# Mutating an antibody Fv against a DUF4440 protein

The target, a DUF4440 domain-containing protein from Solibacteraceae: MKAVVWILLAASLAHADERVDAVRKAIAAFNDLRERAGVLTADADLSPLERFGGQELSQVYFEVRSIKFLSGDVAFVDATASQFGSTIMKRARPAYFVMRKVGGEWRIAVMRMP

The starting antibody Fv: VH: EVQLVESGGGLVQPGGSLRLSCAASGFTLSDYGIHWVRQAPGKGLEWVASIFVGRGKTYYADSVKGRFTISADTSKNTAYLQMNSLRAEDTAVYYCARATPNYFGSLLLSYWGQGTLVTVSS VL: DIQMTQSPSSLSASVGDRVTITCRASQSVFGFLAWYQQKPGKAPKLLIYSGKKLQSGVPSRFSGSRSGTDFTLTISSLQPEDFATYYCQQLFALPLTFGEGTKVEIK

Structure prediction before any mutation:
């Protein structure tokens, strides 16, 4: 009885770790210029990127602070946006992502920066 | 003033090698991304490779991956494109280009060299 | 890879004409698009970045606009020095990809 409960709990925690790793991997891929286009949903809304123009935001780097899974296929990501050498963004700023699981892979659907 | 001067082009046989140089002046190479773009005679522009020295990143077009190597020597403020196993379809004018003053990850090509011609022919 | 489909491939126009060149991206590049002008035997010259911002020293007769994945370069009144080939380029991701070019010729 107790061993079965611990086995099921351990399997559940391992599954949760895999989701966290997959979401972190998607954000890491977005930071890479070669991989970023492949981790978006087809209808992704990245309005903050349009505000800064092309050259400034090619230097933006996102680091995950926390992840909240809202469902089996939707997650909310709290992150920081940092930049090297930009006169526009002089310090780290908050950034938020809505992630969707599409075809078994986590993808960015929405980004907002306050 | 910002300048980029390419050199090292010439005539080479298929399977041969060349090293192109991109000598930079008016800026510190390690602060910027350097890109190689080529143009076959009468054709459009094709990206070849990029180096971001300050981030330790290199990227290659699929058509040249495994054959070309982009590098930089910061002491000479010069980037290089080592081209091996050359093919007829590599025949082009090779330009090096630099982004505007944003330091890393910029893909906007605001400064271009004059180009150097590479001809791969028997 | 993000494909850039540029049209027309060539056009003939007279001095004073309004010229429009179009690029379509195969997926959203948001506002990350540049336009270049190239004259024979010369390197490309940056005209417009971020879809609509003029590079320093570029005449105001050049303008850019965007609707979704469609980008347009407009020359409001063509001048003799504007006969050249024009390229769009997306700036969102690697590989950098260019439109195939539009040659603007004298009529």
């Amino acid at each position: 009885m107790k061993a079965v409960v611990w086995i099921l709990l351990a399997a559940s925690l391992a599954h949760a770790d895999e989701r966290v790793d997959a979401v972190r991997k998607a954000i890491a891929a977005f930071n890479d210029l070669r991989e970023r286009a492949g981790v978006l949903t087809a209808d992704a809304d990245l309005s903050p990127l349009e505000r800064f123009g092309g050259q400034e935001l090619s230097q933006v780097y996102f680091e995950v602070r926390s992840i909240k899974f809202l469902s089996g296929d939707v997650a909310f990501v709290d992150a920081t946006a940092s930049q090297f050498g930009s006169t526009i963004m002089k310090r780290a700023r908050p950034a938020y992502f809505v992630m969707r699981k599409v075809g078994g892979e986590w993808r960015i659907a929405v980004m907002r920066m306050p | 003033e910002v300048q980029l001067v390419e050199s090292g082009g010439g005539l080479v046989q298929p399977g041969g090698s060349l090293r192109l140089s991109c000598a930079a002046s008016g800026f510190t190479l390690s602060d910027y991304g350097i890109h190689w773009v080529r143009q076959a005679p009468g054709k459009g522009l094709e990206w070849v490779a990029s180096i971001f020295v300050g981030r330790g990143k290199t990227y290659y077009a699929d058509s040249v991956k495994g054959r070309f190597t982009i590098s930089a020597d910061t002491s000479k403020n010069t980037a290089y494109l080592q081209m091996n196993s050359l093919r007829a379809e590599d025949t082009a004018v090779y330009y090096c280009a630099r982004a505007t003053p944003n330091y890393f990850g910029s893909l906007l090509l605001s400064y271009w060299g004059q180009g150097t011609l590479v001809t791969v022919s028997s | 890879d993000i494909q850039m489909t540029q049209s027309p491939s060539s056009l003939s126009a007279s001095v004073g004409d309004r010229v429009t060149i179009t690029c379509r991206a195969s997926q959203s590049v948001f506002g990350f698009l540049a336009w270049y002008q190239q004259k024979p035997g010369k390197a490309p010259k940056l005209l417009i970045y971020s879809g609509k911002k003029l590079q320093s020293g570029v005449p105001s007769r050049f303008s850019g606009s965007r609707s979704g994945t469609d980008f347009t370069l407009t020359i409001s009144s063509l001048q003799p020095e504007d006969f050249a080939t024009y390229y769009c380029q997306q700036l969102f991701a690697l590989p950098l990809t260019f439109g195939e070019g539009t040659k603007v010729e004298i009529k």

The site took in a stretch of the target around D32, L33, R34 and R36, a hydrophobic patch formed by L40, L46 and L49, and a run from E50 to F62, with F84 nearby. Target residues carry no prefix here, while the antibody's heavy and light chains are marked H: and L: and numbered sequentially.

All structures and binding outcomes described here were computed, not measured. Each design added one mutation to the running best, beginning with the starting Fv.

1. Against the target, L:F30->Y in CDR-L1 made for an essentially unchanged binder in the prediction. The tyrosine still packed against L46 and E50 and hydrogen-bonded to the A44 backbone, but lost touch with L40. Gain and loss may have cancelled, and phenylalanine stayed.

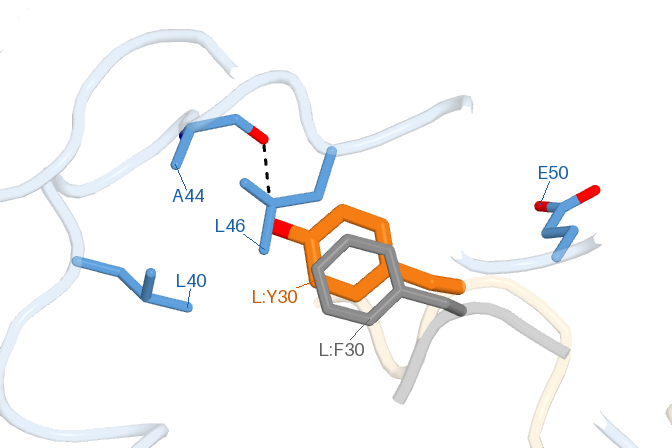
L:F30->Y beside L40, A44, L46 and E50, with the old side chain gray, the new one orange and target residues blue. Throughout, dashed lines are the polar contacts of just the one model drawn; only those that persist from model to model count as bonds in the text.

2. The affinity of the H:T100->F variant, in CDR-H3, was estimated to be close to that of the running best. Threonine had only grazed Q55, and the larger ring found no lasting partner. The extra hydrophobic surface apparently went unused, and the mutation was dropped.

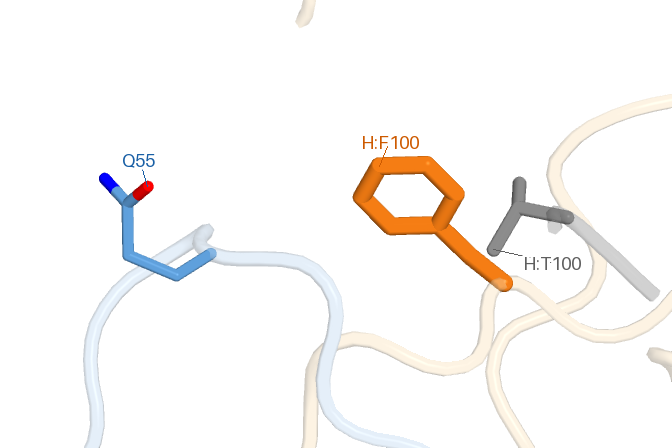
H:T100->F, shown with Q55.

3. On this prediction, H:F104->L in CDR-H3 would make binding no different. Leucine kept the packing against F84 and added G85, while a backbone hydrogen bond to Q59 disappeared. In this arrangement of the loop, either hydrophobic side chain seemed adequate, and phenylalanine remained.

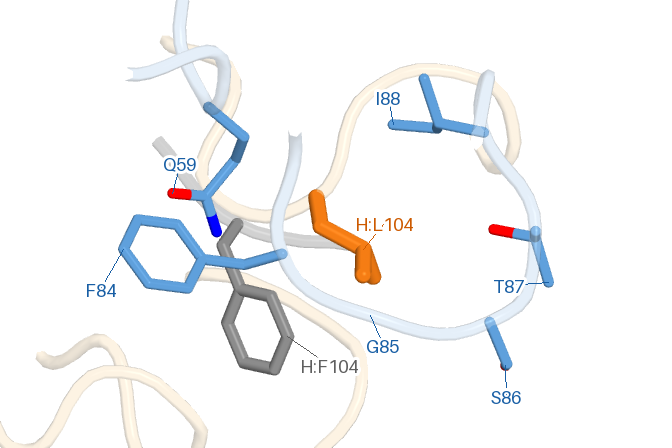
H:F104->L with Q59 and the stretch from F84 to I88.

4. Once H:R55->K was made in CDR-H2, the modelled interaction was about as strong as in the running best. Lysine kept the positive charge and the F84 contact and also reached Q59, but the salt bridge between H:D62 and R34 was lost. The swap was not kept.

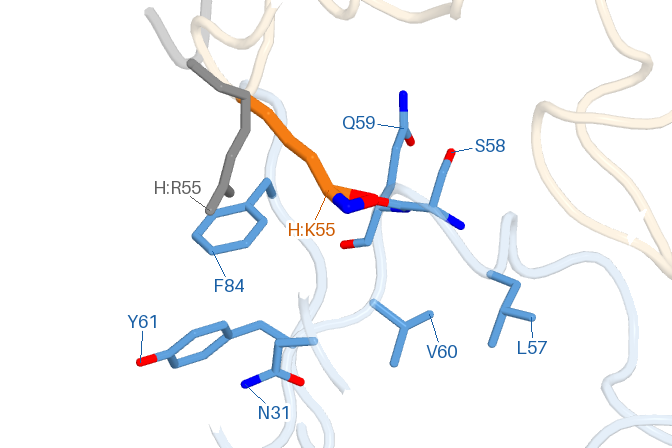
H:R55->K with nearby target residues, including Q59 and F84.

5. Versus the running best, L:F32->W in CDR-L1 was predicted to bind better. Like phenylalanine, tryptophan lay against L49, G53, G54 and L57, but its ring NH also donated a hydrogen bond to the L49 backbone. Adding that bond without sacrificing packing probably explains the gain. Elsewhere, a backbone hydrogen bond formed between L:F92 and R36, and another broke between H:S106 and S58. This design became the running best.

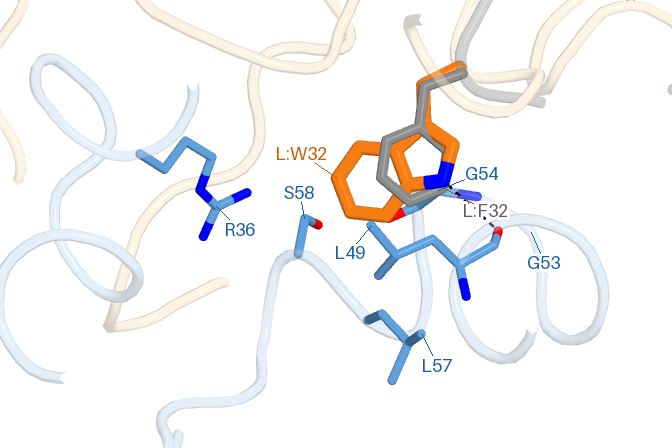
L:F32->W among L49, G53, G54 and L57.

6. When H:P101->H was introduced into CDR-H3, predicted binding was left essentially unchanged. Proline had brushed Q59, whereas histidine rested against Q55. That contact seemed to add little, and proline stayed.

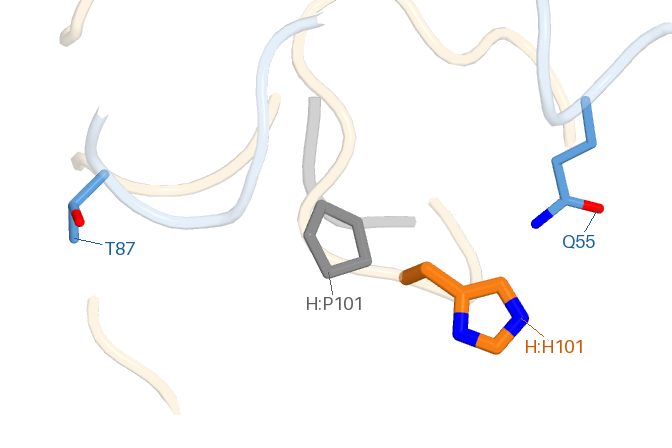
H:P101->H, shown with Q55 and T87.

7. L:F92->L in CDR-L3 made for a worse predicted binder. The phenyl ring had touched R36, A37, L40 and L49. Leucine kept the backbone hydrogen bond to R36 but packed only against A37, and the pose moved. It was probably too small to span this patch, and was discarded.

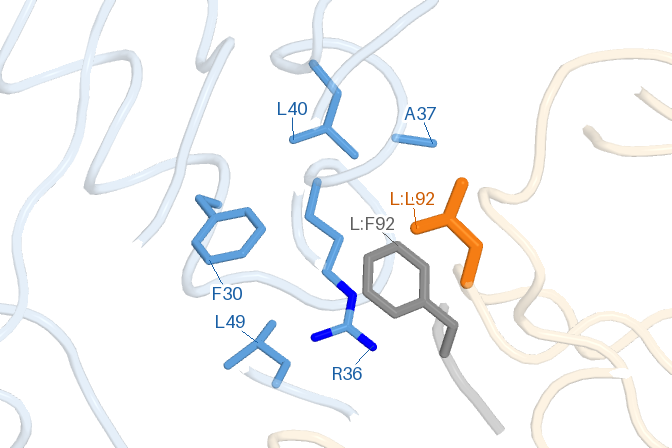
L:F92->L beside R36, A37, L40 and L49.

8. The affinity of the H:T100->K variant was estimated to be higher than that of the running best. Threonine had by now settled against Q55, and lysine lay against S58 instead. Further along CDR-H3, H:Y103 gained contact with Y61, and H:S106 made a backbone-to-backbone hydrogen bond with G54. The lysine formed no salt bridge with the target, so the benefit may have come from a better-seated loop. It was carried forward alongside L:W32.

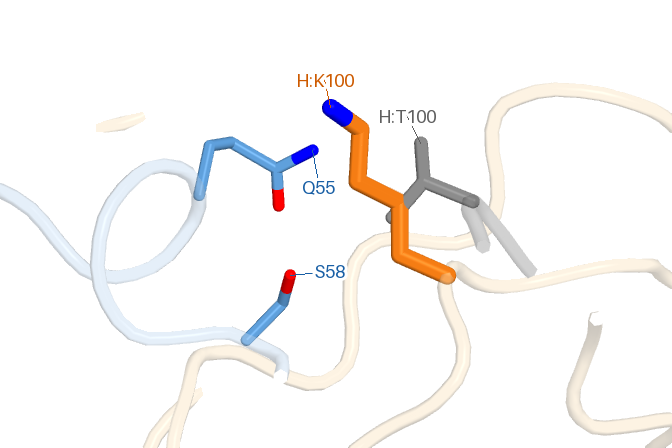
H:T100->K with Q55 and S58.

9. On this prediction, L:L94->T in CDR-L3 would make binding weaker. Threonine preserved the backbone hydrogen bond and packing with L33, but exchanged packing against R34 for hydrogen bonds. The antibody shifted, gaining a salt bridge from L:D1 to R34 while losing the H:Y60 bond to that arginine. The new polar contacts apparently did not make up for the altered fit, so leucine stayed.

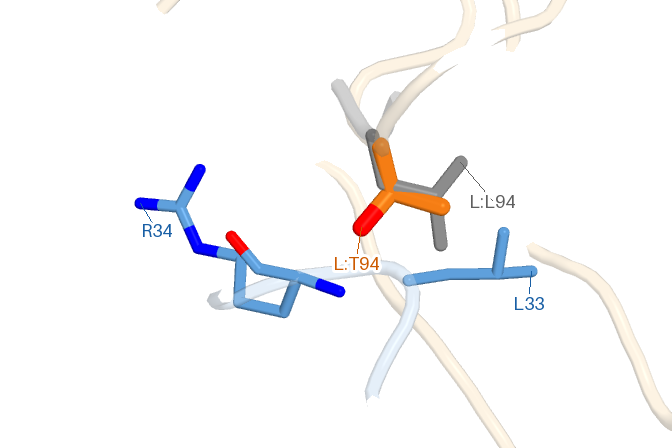
L:L94->T next to L33 and R34.

10. Once H:Y59->I was made in CDR-H2, the computed interaction was severely undermined. Tyrosine had hydrogen-bonded to D32 and lain against L33 and R34. Isoleucine, shorter and with no hydroxyl, scarcely reached R34. The pose changed and the salt bridge from H:K57 to D32 broke, suggesting that the tyrosine also held its neighbours in place. It was retained.

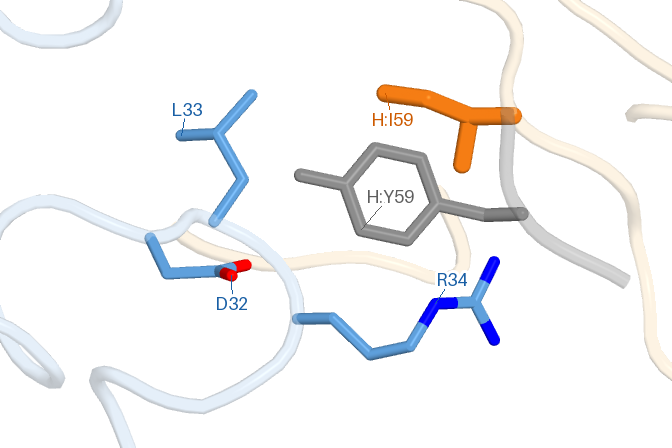
H:Y59->I beside D32, L33 and R34.

11. Versus the running best, L:L94->Y was predicted to bind far worse. Its own contacts do not explain this, since tyrosine met L33 and R34 much as leucine had. However, the pose moved, separating H:F52 from L33 and breaking the bonds from H:K57 and H:Y59 to D32. The bulkier ring may have pushed this target loop away from CDR-H2, and it was rejected.

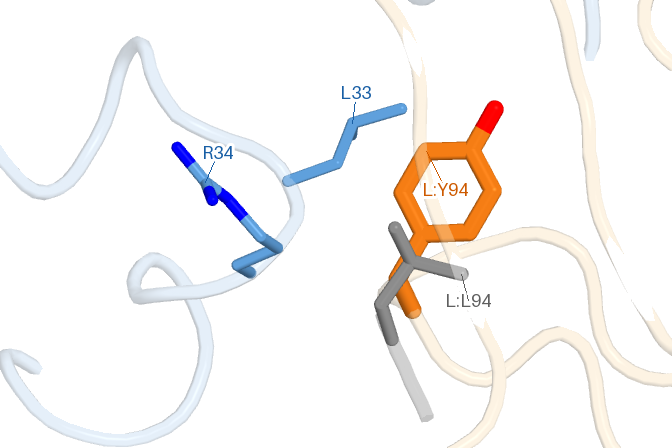
L:L94->Y next to L33 and R34.

12. When L:W32->H was introduced into the running best, predicted binding was weakened. Histidine still hydrogen-bonded to the L49 backbone but gave up the packing against L49, G53, G54 and L57. The bond alone therefore seemed insufficient. Tryptophan, which offered both a donor and a broad ring, stayed.

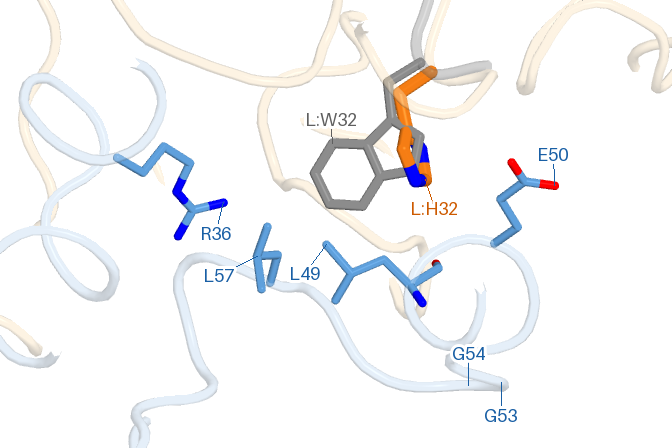
L:W32->H among L49, G53, G54 and L57.

13. H:S106->L in CDR-H3 made for a worse binder in the model. Serine had sat close against G54, bonding backbone to backbone, and had also hydrogen-bonded to Q55. Leucine lost these contacts and met Q59 in a shifted pose. There was probably too little room for it, and it was dropped.

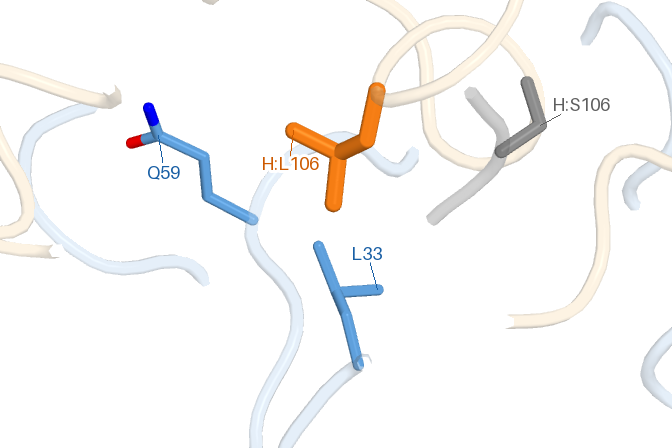
H:S106->L with L33 and Q59, the old binder laid onto the new pose.

14. The affinity of the L:F92->D variant was estimated to be far lower than that of the running best. No reliable pose emerged, so its contacts are unknown. A short, charged side chain would plausibly be a poor substitute for a ring lying against A37, L40 and L49, even with R36 nearby. Phenylalanine remained.

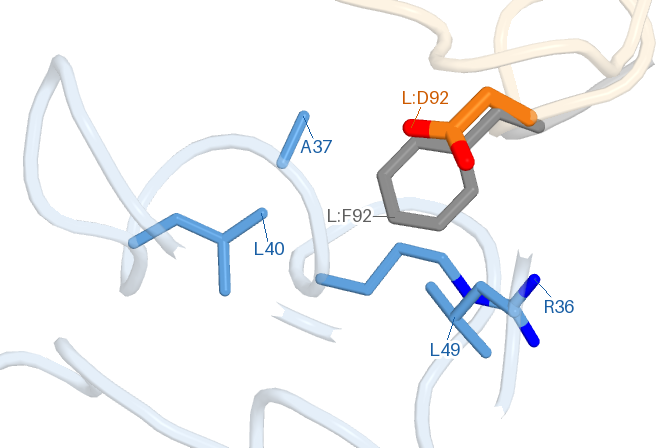
L:F92->D laid onto the earlier design's pose, with R36, A37, L40 and L49.

15. On this prediction, H:L108->P in CDR-H3 would make binding much weaker. Leucine had leaned on Q55, while proline held no stable contact. The antibody repositioned and found some new contacts, but H:K100 left S58 and H:Y103 left R36 and Y61. Proline restricts the backbone and lacks an amide hydrogen, so it may have distorted the loop. It was not kept.

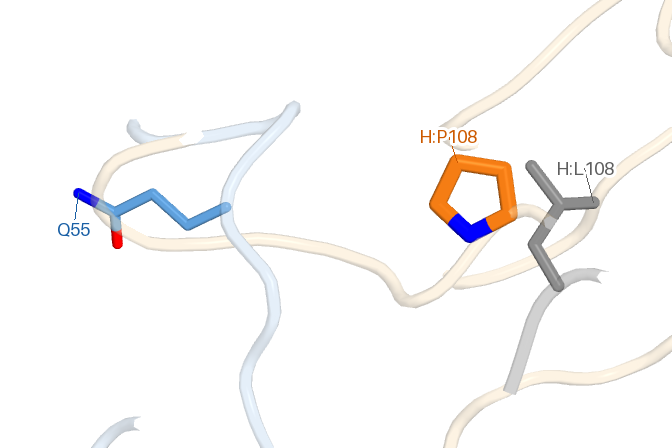
H:L108->P, shown with Q55.

16. Once H:G54->E was made in CDR-H2, the predicted interaction was preserved much as in the running best. Glutamate packed against F84, which glycine had only skimmed, but formed no salt bridge with the target. The position seemed to tolerate this side chain without rewarding it, and glycine stayed.

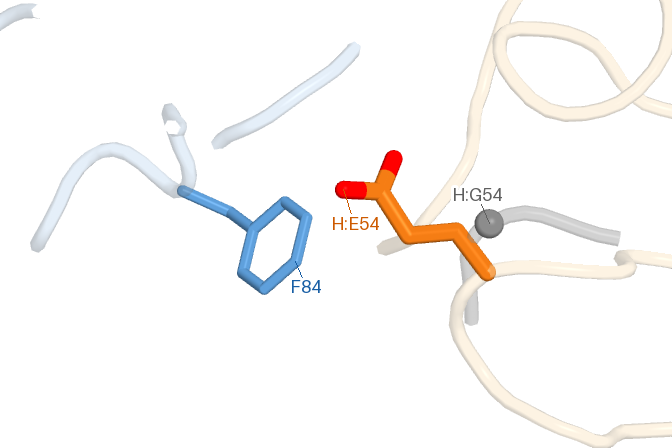
H:G54->E beside F84.

17. Versus the running best, H:S106->T was predicted to bind worse. Like leucine, threonine lost serine's contacts with G54 and Q55 and ended up against Q59 as the pose moved. H:K100 and H:Y103 lost contacts too. Because threonine retains a hydroxyl, its extra bulk and branching were the likelier problem, and serine was kept.

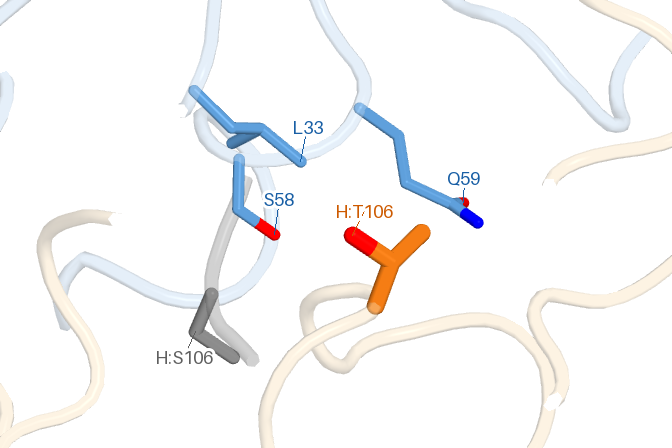
H:S106->T with L33, S58 and Q59, the old binder laid onto the new pose.

The best design overall was L:F32->W + H:T100->K, which had a confidently modelled interface and was predicted to bind better than the starting Fv.

Its sequence: VH: EVQLVESGGGLVQPGGSLRLSCAASGFTLSDYGIHWVRQAPGKGLEWVASIFVGRGKTYYADSVKGRFTISADTSKNTAYLQMNSLRAEDTAVYYCARAKPNYFGSLLLSYWGQGTLVTVSS VL: DIQMTQSPSSLSASVGDRVTITCRASQSVFGWLAWYQQKPGKAPKLLIYSGKKLQSGVPSRFSGSRSGTDFTLTISSLQPEDFATYYCQQLFALPLTFGEGTKVEIK

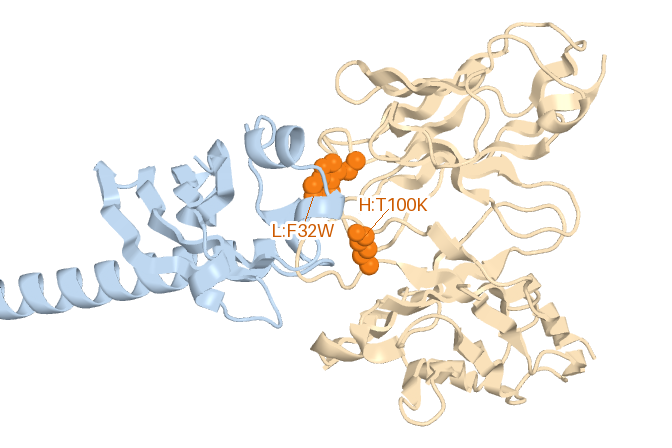
The final complex, with the target pale blue, the binder pale orange and the side chains of L:F32->W + H:T100->K as orange spheres.

For this target, the predictions favored broad aromatic side chains from the light chain over the hydrophobic patch. Tryptophan at L:32 combined packing with a bond to the L49 backbone, and phenylalanine at L:92 reached from R36 to L49. Around D32, L33 and R34, they favored tyrosine at H:59 and the medium-sized, nonpolar leucine at L:94, alongside the H:K57 salt bridge.

In CDR-H3, the preference was for lysine at H:100, a small serine at H:106 and leucine at H:108. In the final model, H:F104 lay against F30, R36, L49, L57 and F62, so its early tolerance of leucine may no longer apply.

Extra contacts at H:54, H:55 and H:101 brought no clear predicted benefit. The changes to avoid, on these predictions, were shrinking the aromatics at L:32, L:92 or H:59, placing an acid at L:92, making L:94 polar or bulky, enlarging H:106 and putting proline at H:108.